User: A histidine sits in a loop at the heart of this site on a cupin from Bryobacterales, with hydrophobic strands nearby. What does a nanobody need to fit around it?

The target sequence is: MSEIIVRNLLEHGQVPESSILSSTLQNDEFSKFILFRFAAGQELSAHTAPFPATLYFVSGDADLRLGDEQHQAAPGTWAYMPANLVHGIKARTEVVMLLTMLKGAKSGA

The starting nanobody is: QVQLQESGGGLVQAGGSLRLSCAASGSTLSKYSITWYRQAPGKQREWVATMFPYGDTVYASSVEGRFTLSRDNAKNTVYLQMNSLKPEDTAVYYCNLPDYKGEYWGQGTQVTVSS

Predicted structure:
């Protein structure tokens, strides 16, 4: 069983000057939690995850593409993605985002 | 055009190791997720491991602890280091690069693990 973790994600530390930082907050057989910090203008291009996942935007504004859908993300935006959905994120400002991967769910074919 | 080329397969005894390569042209691999799949004769294609553009990795439970992904950005290549190989790892291994309008596959490389 993993340790108990309590974090205030508004106290996320320094956003990088010109890159994307990812920090694993927790990882076990059931789930993986990653905190992303994007400098303005940084982008994660088209990619997939083999598990269902959620995105939660803690701060900042981003362009979010989920399959064929385009969304503008802002603080409080929460998104659910089925496994293998192609998606991308482009930060318009500095962005802090929480990714949760839900392991154990079978990939949708 | 994006093209993917797998290499590094072969015949190896159980307990042995191989390193597979997925080299790309027409795209910068580090901007995308790269996924390894495998397919044994008569079976459905099976997800093996994914490297995310931010460098993190996830593995199927059947290979976790034995297989390791790495990336060489200068060579635009992702590697799959396969250790402690078992006969059930025998398959054609494919790398895959997703895109919004489809996905790209290599032609595959055969891995055969003898008992």
């Amino acid at each position: 069983m993993s340790e108990i973790i309590v974090r205030n994600l508004l106290e996320h530390g320094q956003v990088p000057e010109s890159s994307i930082l990812s920090s694993t907050l927790q990882n076990d057989e059931f789930s993986k939690f990653i905190l992303f910090r994007f400098a303005a203008g940084q982008e994660l291009s088209a990619h997939t995850a083999p598990f269902p996942a959620t995105l939660y935007f803690v701060s900042g504004d981003a362009d979010l593409r989920l399959g064929d859908e385009q969304h503008q993300a802002a603080p409080g935006t929460w998104a659910y993605m089925p496994a293998n959905l192609v998606h991308g994120i482009k930060a318009r400002t500095e962005v802090v985002m929480l990714l949760t991967m839900l392991k154990g769910a079978k990939s949708g074919a | 055009q994006v093209q993917l080329q797998e290499s590094g397969g072969g015949l190896v005894q159980a307990g042995g190791s191989l390193r597979l390569s997925c080299a790309a042209s027409g795209s910068t691999l580090s901007k995308y997720s790269i996924t390894w799949y495998r397919q044994a004769p008569g079976k459905q294609r099976e997800w093996v491991a994914t490297m995310f553009p931010y460098g993190d990795t996830v593995y199927a439970s059947s290979v976790e602890g034995r297989f390791t992904l790495s990336r060489d950005n200068a060579k635009n290549t992702v590697y799959l280091q396969m250790n402690s190989l078992k006969p059930e790892d025998t398959a054609v291994y494919y790398c895959n690069l997703p895109d919004y309008k489809g996905e790209y596959w290599g032609q595959g490389t055969q891995v055969t693990v003898s008992s």

Model: The structures are modeled, so read every effect on binding as a prediction rather than a measurement. Numbering runs sequentially along each chain, without an antibody scheme.

That histidine is target H47, in the loop from S45 to F51. The binder's CDR1 lies along this loop, CDR2 extends to the hydrophobic strands, and CDR3 reaches target R65 and V86. Each design is made from the template, meaning the best design so far, and compared with it.

User: What happens with P53→A and Y54→W in CDR2?

Model: Binder P53 rests on target L44 and H47, and Y54 on S22, F36 and L44. The pair is predicted to be beneficial and becomes the template. W54 adds target I34 and L99, while the A53 backbone hydrogen-bonds to H47. The larger ring plausibly covers more hydrophobic surface, though neither swap is isolated.

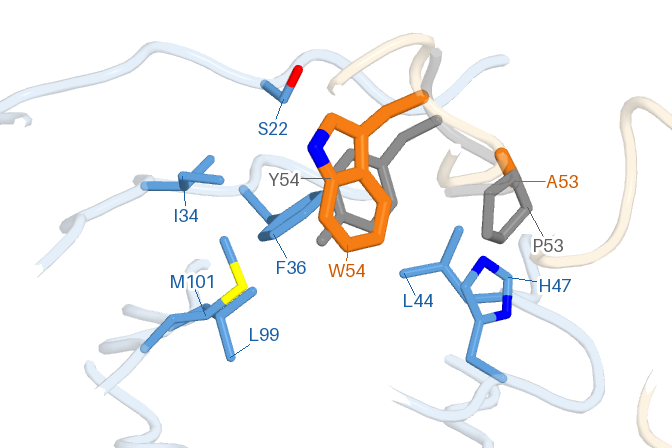
Y54→W and P53→A, with old side chains gray, new ones orange, and target residues including I34, F36 and H47 blue. Dashes in these pictures mark polar contacts in a single prediction; a bond that most other predictions lack is treated as absent in the text.

User: And S33→D with Y100→F?

Model: Binder S33 touches target H47 and hydrogen-bonds to the T48 backbone. Y100 lies against target A46, R65, V86 and H87 and bonds to the G88 backbone. This design is far inferior by the score, and the binder cannot be placed reliably. Burying a charge against the loop may be costly, but there are no contacts to confirm it.

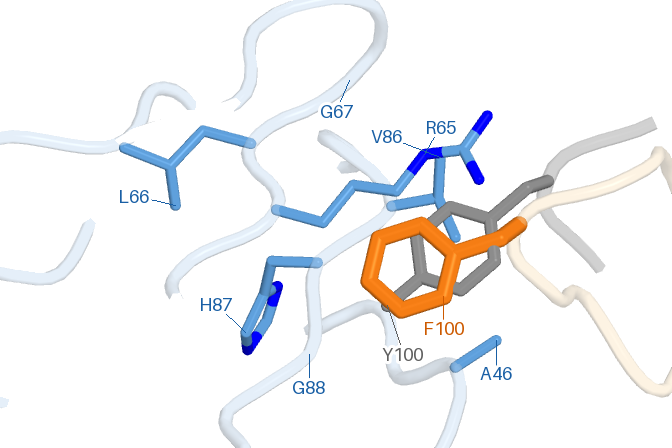
Y100→F laid onto the earlier pose, beside target R65, V86 and G88.

User: How about V58→L with P98→S?

Model: V58 in CDR2 meets target P50 and F51, and P98 in CDR3 meets A46 and H47. The prediction is neutral, so the template stays. L58 adds target M101, whereas S98 only grazes the surface, so a gain may offset a loss.

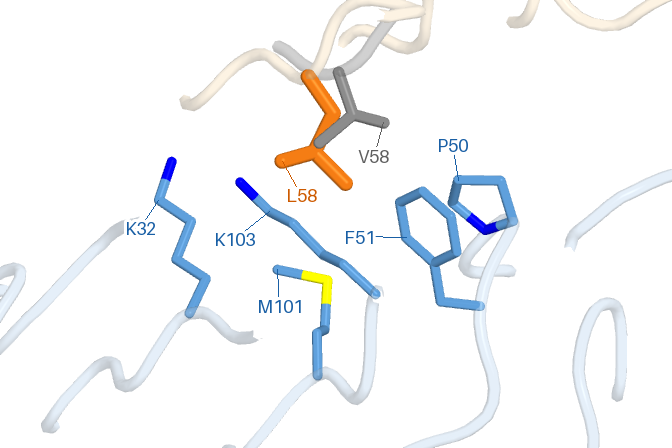
V58→L near target P50, F51 and M101.

User: What does Y32→H do in CDR1?

Model: Binder Y32 leans on target S45 and A46. The design is expected to be a stronger binder and takes over as the template. H32 keeps both contacts and adds a hydrogen bond to the A46 backbone, suggesting that a compact ring with polar nitrogens suits this loop edge.

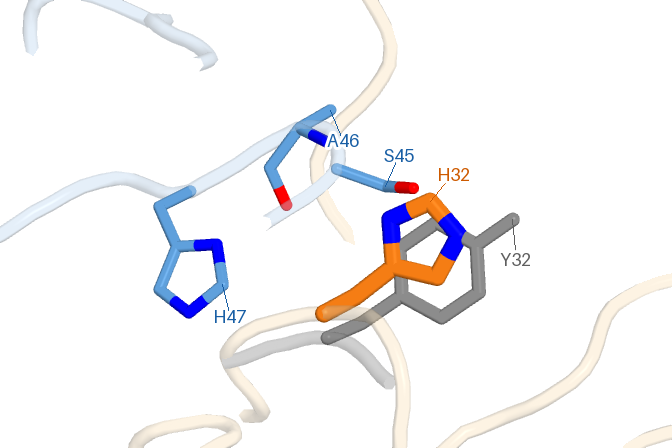
Y32→H beside target S45, A46 and H47.

User: And P98→T alone?

Model: Binder P98 now sits against target A46, H47 and T48. Replacing it is predicted to be strongly deleterious. T98 touches target T48 and V86, while binder K31 and H32 lose contacts with S45. Proline's rigidity may help seat this template against the loop.

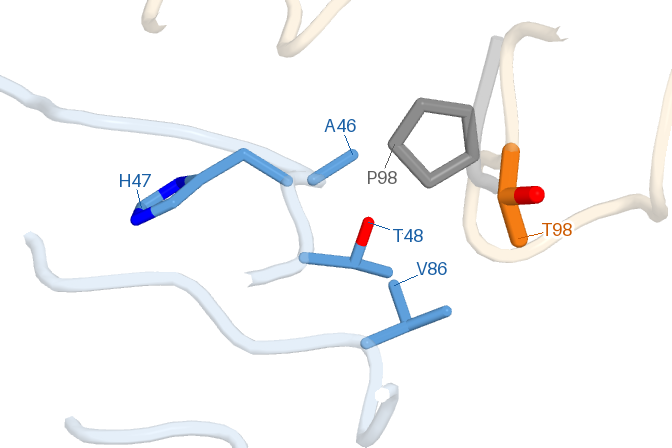
P98→T among target A46, H47, T48 and V86.

User: What about D99→N and Y100→N?

Model: Binder D99 only brushes target A46 and V86, while Y100 spans A46, R65 and V86 through G88. A much weaker binder is expected. N99 remains peripheral, and N100 keeps only target R65. Losing the broad ring is the likelier cause, although the charge changes too.

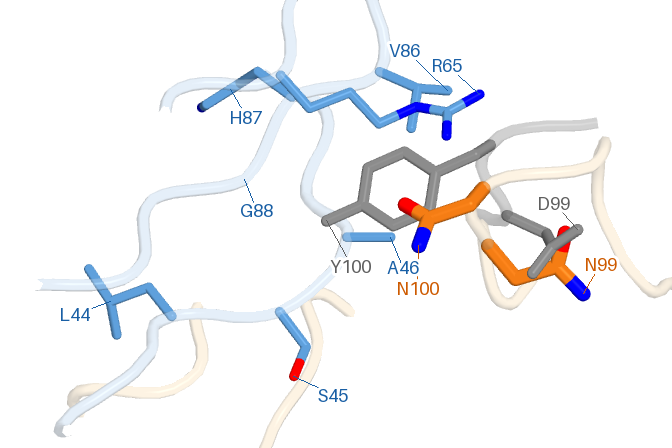
Y100→N and D99→N near target A46, R65 and V86.

User: How do S33→T and F52→Y fare?

Model: Binder S33 bonds to the target T48 backbone, and F52 in CDR2 contacts H47, A49 and M101. By the score the result is far inferior, with no dependable pose. Both swaps add a little bulk, so one or both positions may be short of room.

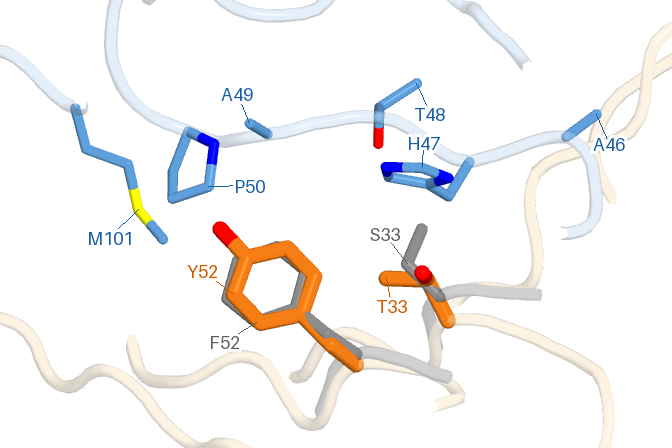
F52→Y and S33→T by target T48, A49 and M101.

User: What about A53→P with P98→T?

Model: The binder's A53 backbone bonds to target H47, and P98 touches A46, H47 and T48. This design is superior by the score, and both swaps carry forward. The restored P53 rests on target H47, T98 meets T48 and V86, and binder T50 picks up target P50.

The earlier T98 design differs only in having A53, so proline at 53 makes the difference in this background. It may stiffen CDR2 in a shape compatible with T98, but the contacts alone don't explain the reversal.

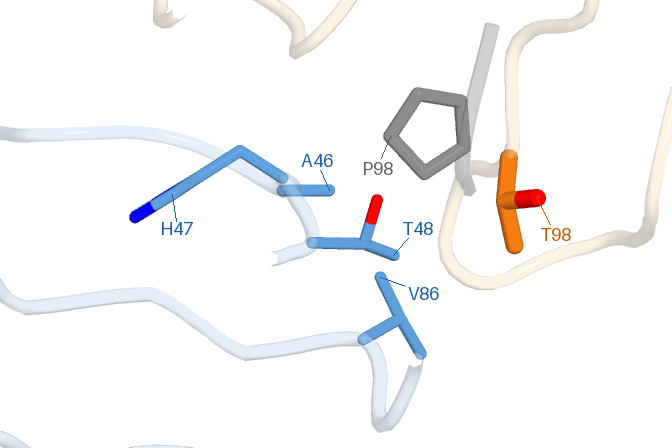
P98→T alongside target H47, T48 and V86.

User: And W54→F with V58→A?

Model: Binder W54 covers target I34, F36, L44 and L99, and V58 covers P50 and F51. Together the swaps are predicted to be highly deleterious. F54 keeps those partners and adds target M101, but A58 loses P50. The smaller side chains probably fill the space less snugly, and either could be responsible.

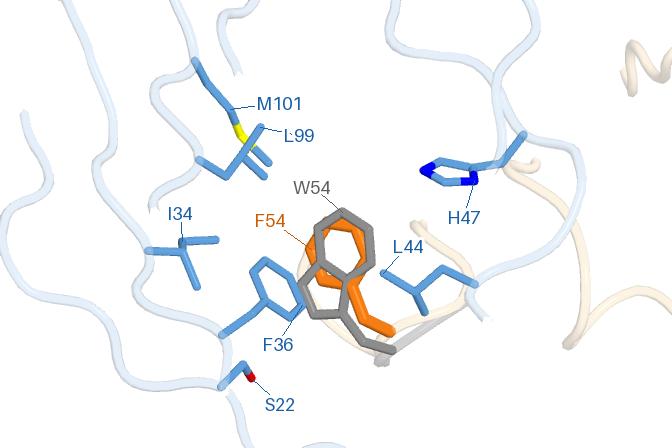
W54→F against target I34, F36, L44 and L99.

User: What does F52→I do by itself?

Model: Binder F52 nestles against target A49, P50 and M101. This is expected to be a far weaker binder, and its placement is uncertain. Isoleucine is also hydrophobic, which suggests that the flat ring's shape matters.

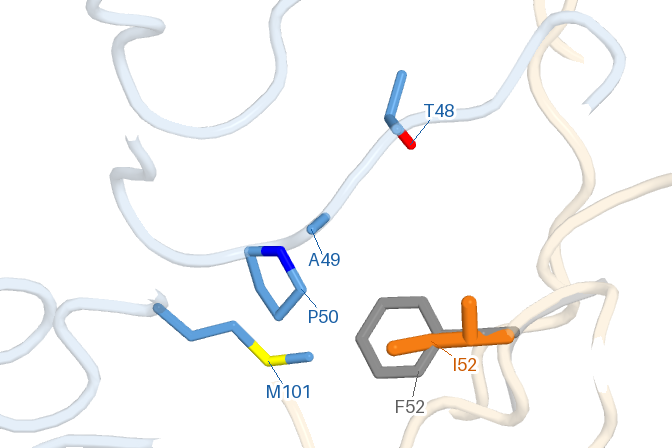
F52→I beside target A49, P50 and M101.

User: How about S33→G and Y100→Q?

Model: Binder S33 bonds to the target T48 backbone, and Y100 to that of G88 while covering the patch around V86. The design is inferior by the score. G33 makes no lasting contact, and Q100 offers just a backbone hydrogen bond to target R65. Lost packing at either position could account for it.

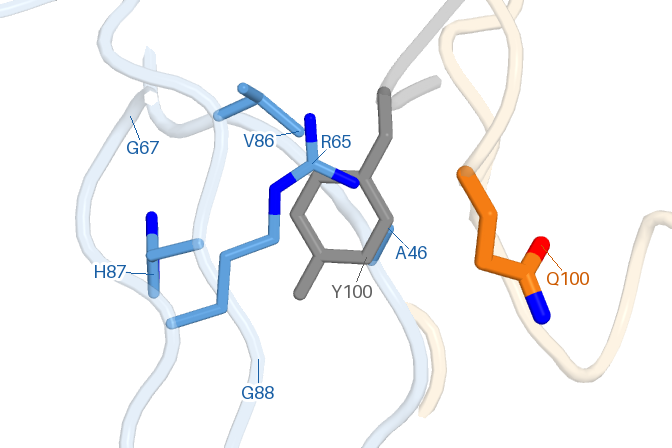
Y100→Q near target R65, V86 and G88.

User: And D56→G with Y100→W?

Model: Binder D56 forms a salt bridge with target K32, and Y100 occupies the patch around V86. The pair is predicted to be neutral and is not kept. The bridge disappears, while W100 covers the same patch without the G88 hydrogen bond. Either the bridge matters little, or gains such as binder T57's backbone bond to target K32 compensate.

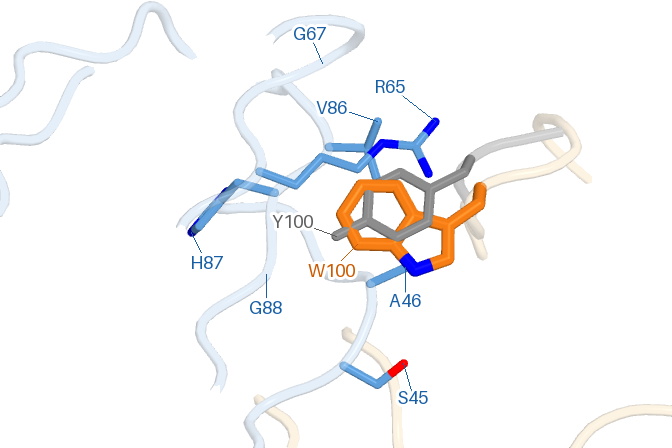
Y100→W against target A46, R65, V86 and H87.

User: What comes of F52→P with V58→L?

Model: Binder F52 touches target A49, P50 and M101, and V58 touches P50 and F51. Expect a weaker binder. L58 again reaches target M101, but P52 has no stable partner and binder W54 loses target L44. Leucine's reach apparently cannot replace the ring.

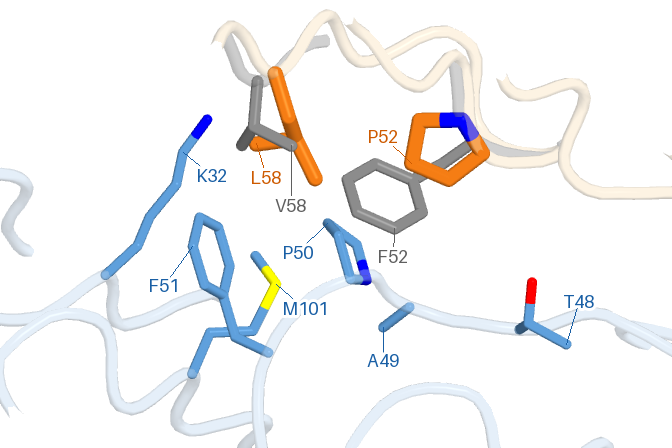
V58→L and F52→P around target P50, F51 and M101.

User: What about K31→L and Y100→R?

Model: K31 in CDR1 bonds through its backbone to target S45, and Y100 lies against R65 and its neighbors. The predicted effect is severely deleterious. L31 keeps the backbone bond, but R100 gives up the ring's packing and brings a positive charge close to target R65, where repulsion is likely.

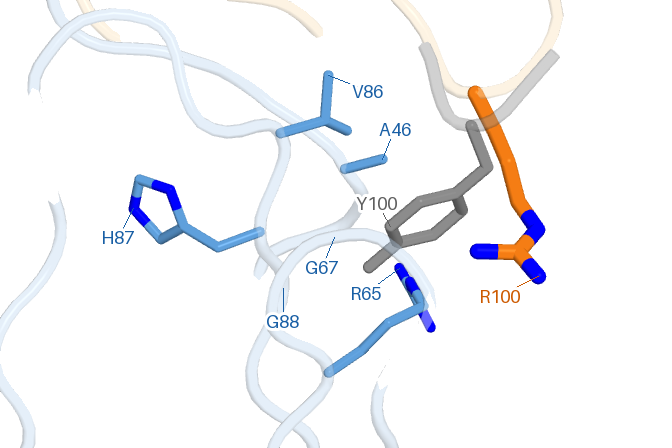
Y100→R near target R65, V86 and H87.

User: And S33→G with W54→S?

Model: Binder S33 holds target T48, while W54 spreads over I34, F36, L44 and L99. The score puts this far below the template. G33 loses its hold, and S54 keeps only target F36. Binder D56 gains contacts with target S22 and I34, but these seem a poor substitute for the lost ring and serine bond.

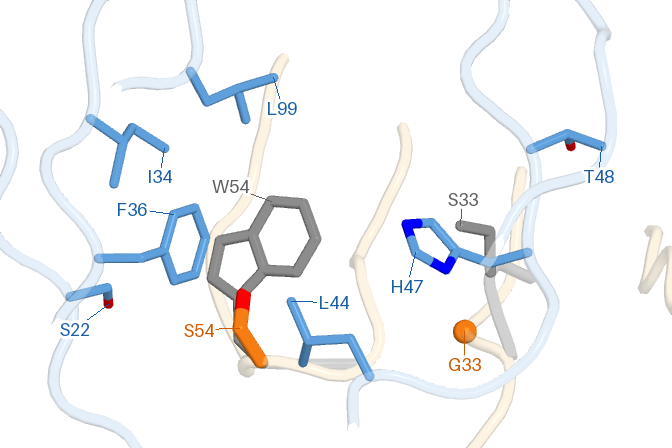
W54→S and S33→G with target I34, F36, L44 and T48.

User: What does K31→L do alone?

Model: Binder K31 engages target S45 through its backbone. The swap is predicted to be neutral, leaving the template unchanged. L31 makes the same bond, so the side chain appears unimportant. That points to R100 as the problem in the earlier pairing.

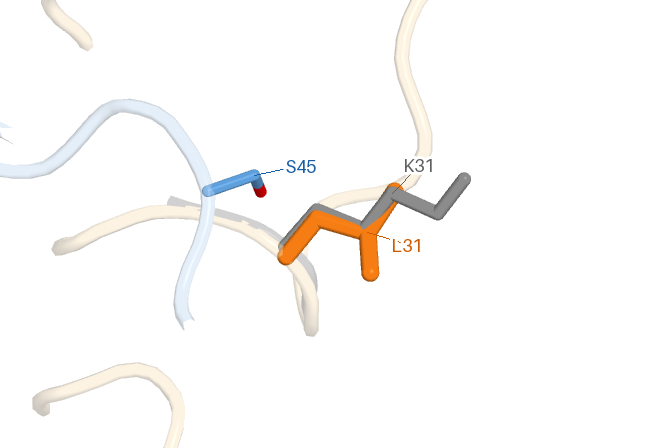
K31→L beside target S45.

User: How about H32→Y with W54→Y?

Model: Binder H32 bonds to the target A46 backbone, and W54 covers I34, F36, L44 and L99. Restoring both tyrosines is expected to give a much weaker binder. Y32 loses the hydrogen bond, and Y54 misses target I34 and L99. This fits the earlier gains, without showing which loss costs more.

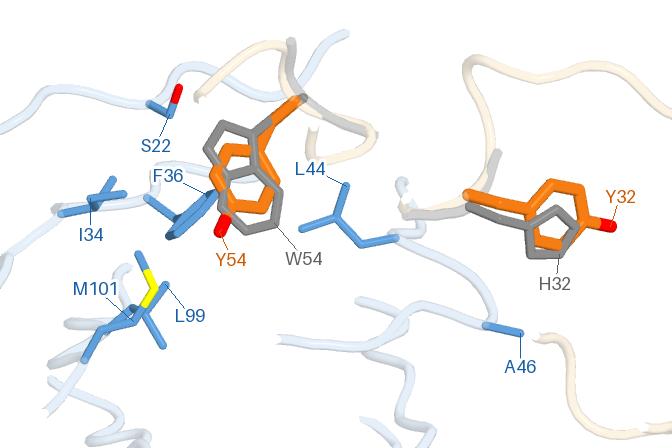
W54→Y and H32→Y near target I34, F36, A46 and L99.

User: And T57→V with Y100→F?

Model: Binder T57 scarcely reaches target K32, while Y100 combines ring packing with its bond to G88. The design is about level by the score, so the template stands. V57 stays marginal, and F100 keeps the packing without the bond. The hydroxyl therefore looks dispensable, making D33 the likelier culprit in the earlier F100 design.

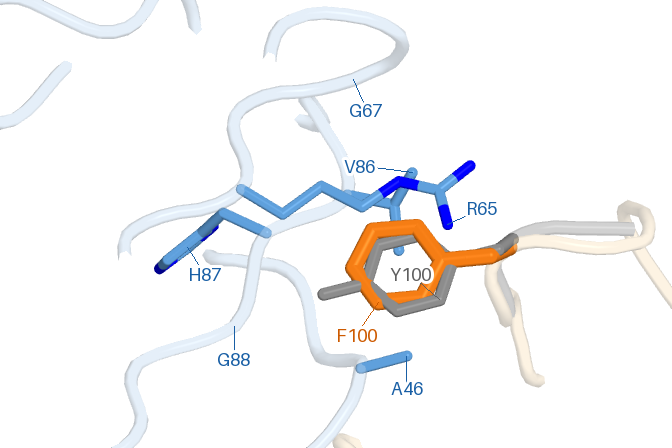
Y100→F against target A46, R65, V86 and H87.

User: What happens with F52→M and Y100→S?

Model: Binder F52 sits on target A49, P50 and M101, and Y100 on the patch around V86. These swaps are predicted to be strongly deleterious. Both replacements merely skim the target, and binder H32 loses its grip on A46. Removing two rings probably loosens the wider interface.

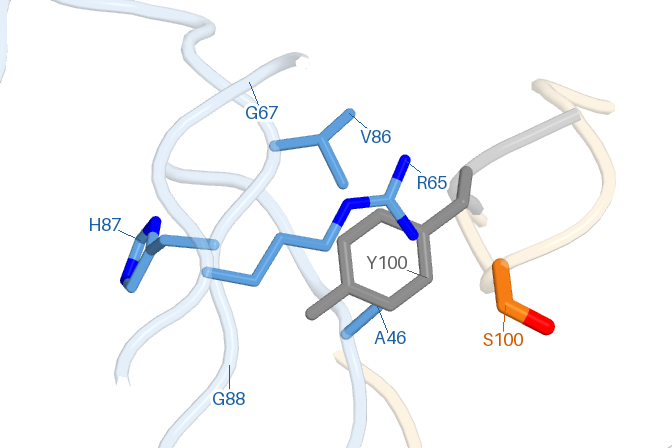
Y100→S near target A46, R65 and V86.

User: Which design is best overall?

Model: The template carrying Y32→H, Y54→W and P98→T, with the original P53 restored. It is far superior to the start by the score, and its interface is predicted with confidence.

Its sequence is: QVQLQESGGGLVQAGGSLRLSCAASGSTLSKHSITWYRQAPGKQREWVATMFPWGDTVYASSVEGRFTLSRDNAKNTVYLQMNSLKPEDTAVYYCNLTDYKGEYWGQGTQVTVSS

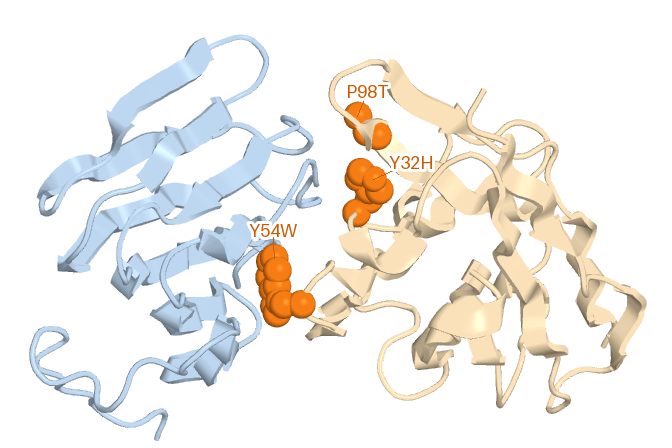
The final complex, with the target pale blue, the binder pale orange, and side chains that differ from the start as orange spheres.

User: So what does this target want from a binder?

Model: The predictions favor three aromatic anchors. Binder position 52 wants phenylalanine against target A49, P50 and M101, and every design replacing it scores lower. Position 54 favors tryptophan across target I34, F36, L44 and L99. Position 100 wants a broad ring beside target R65 and V86, and appears to accept tyrosine, phenylalanine or tryptophan.

Along the target's H47 loop, the models favor binder H32 and S33, which hydrogen-bond to backbone, and T98 only in company with P53. Binder V58 and framework W47 supply hydrophobic cover for target P50 and F51, while the side chains at binder positions 31, 56 and 57 look more forgiving.

The predictions argue against shrinking the anchors, placing a positive charge beside target R65, and probably adding bulk or charge at binder position 33.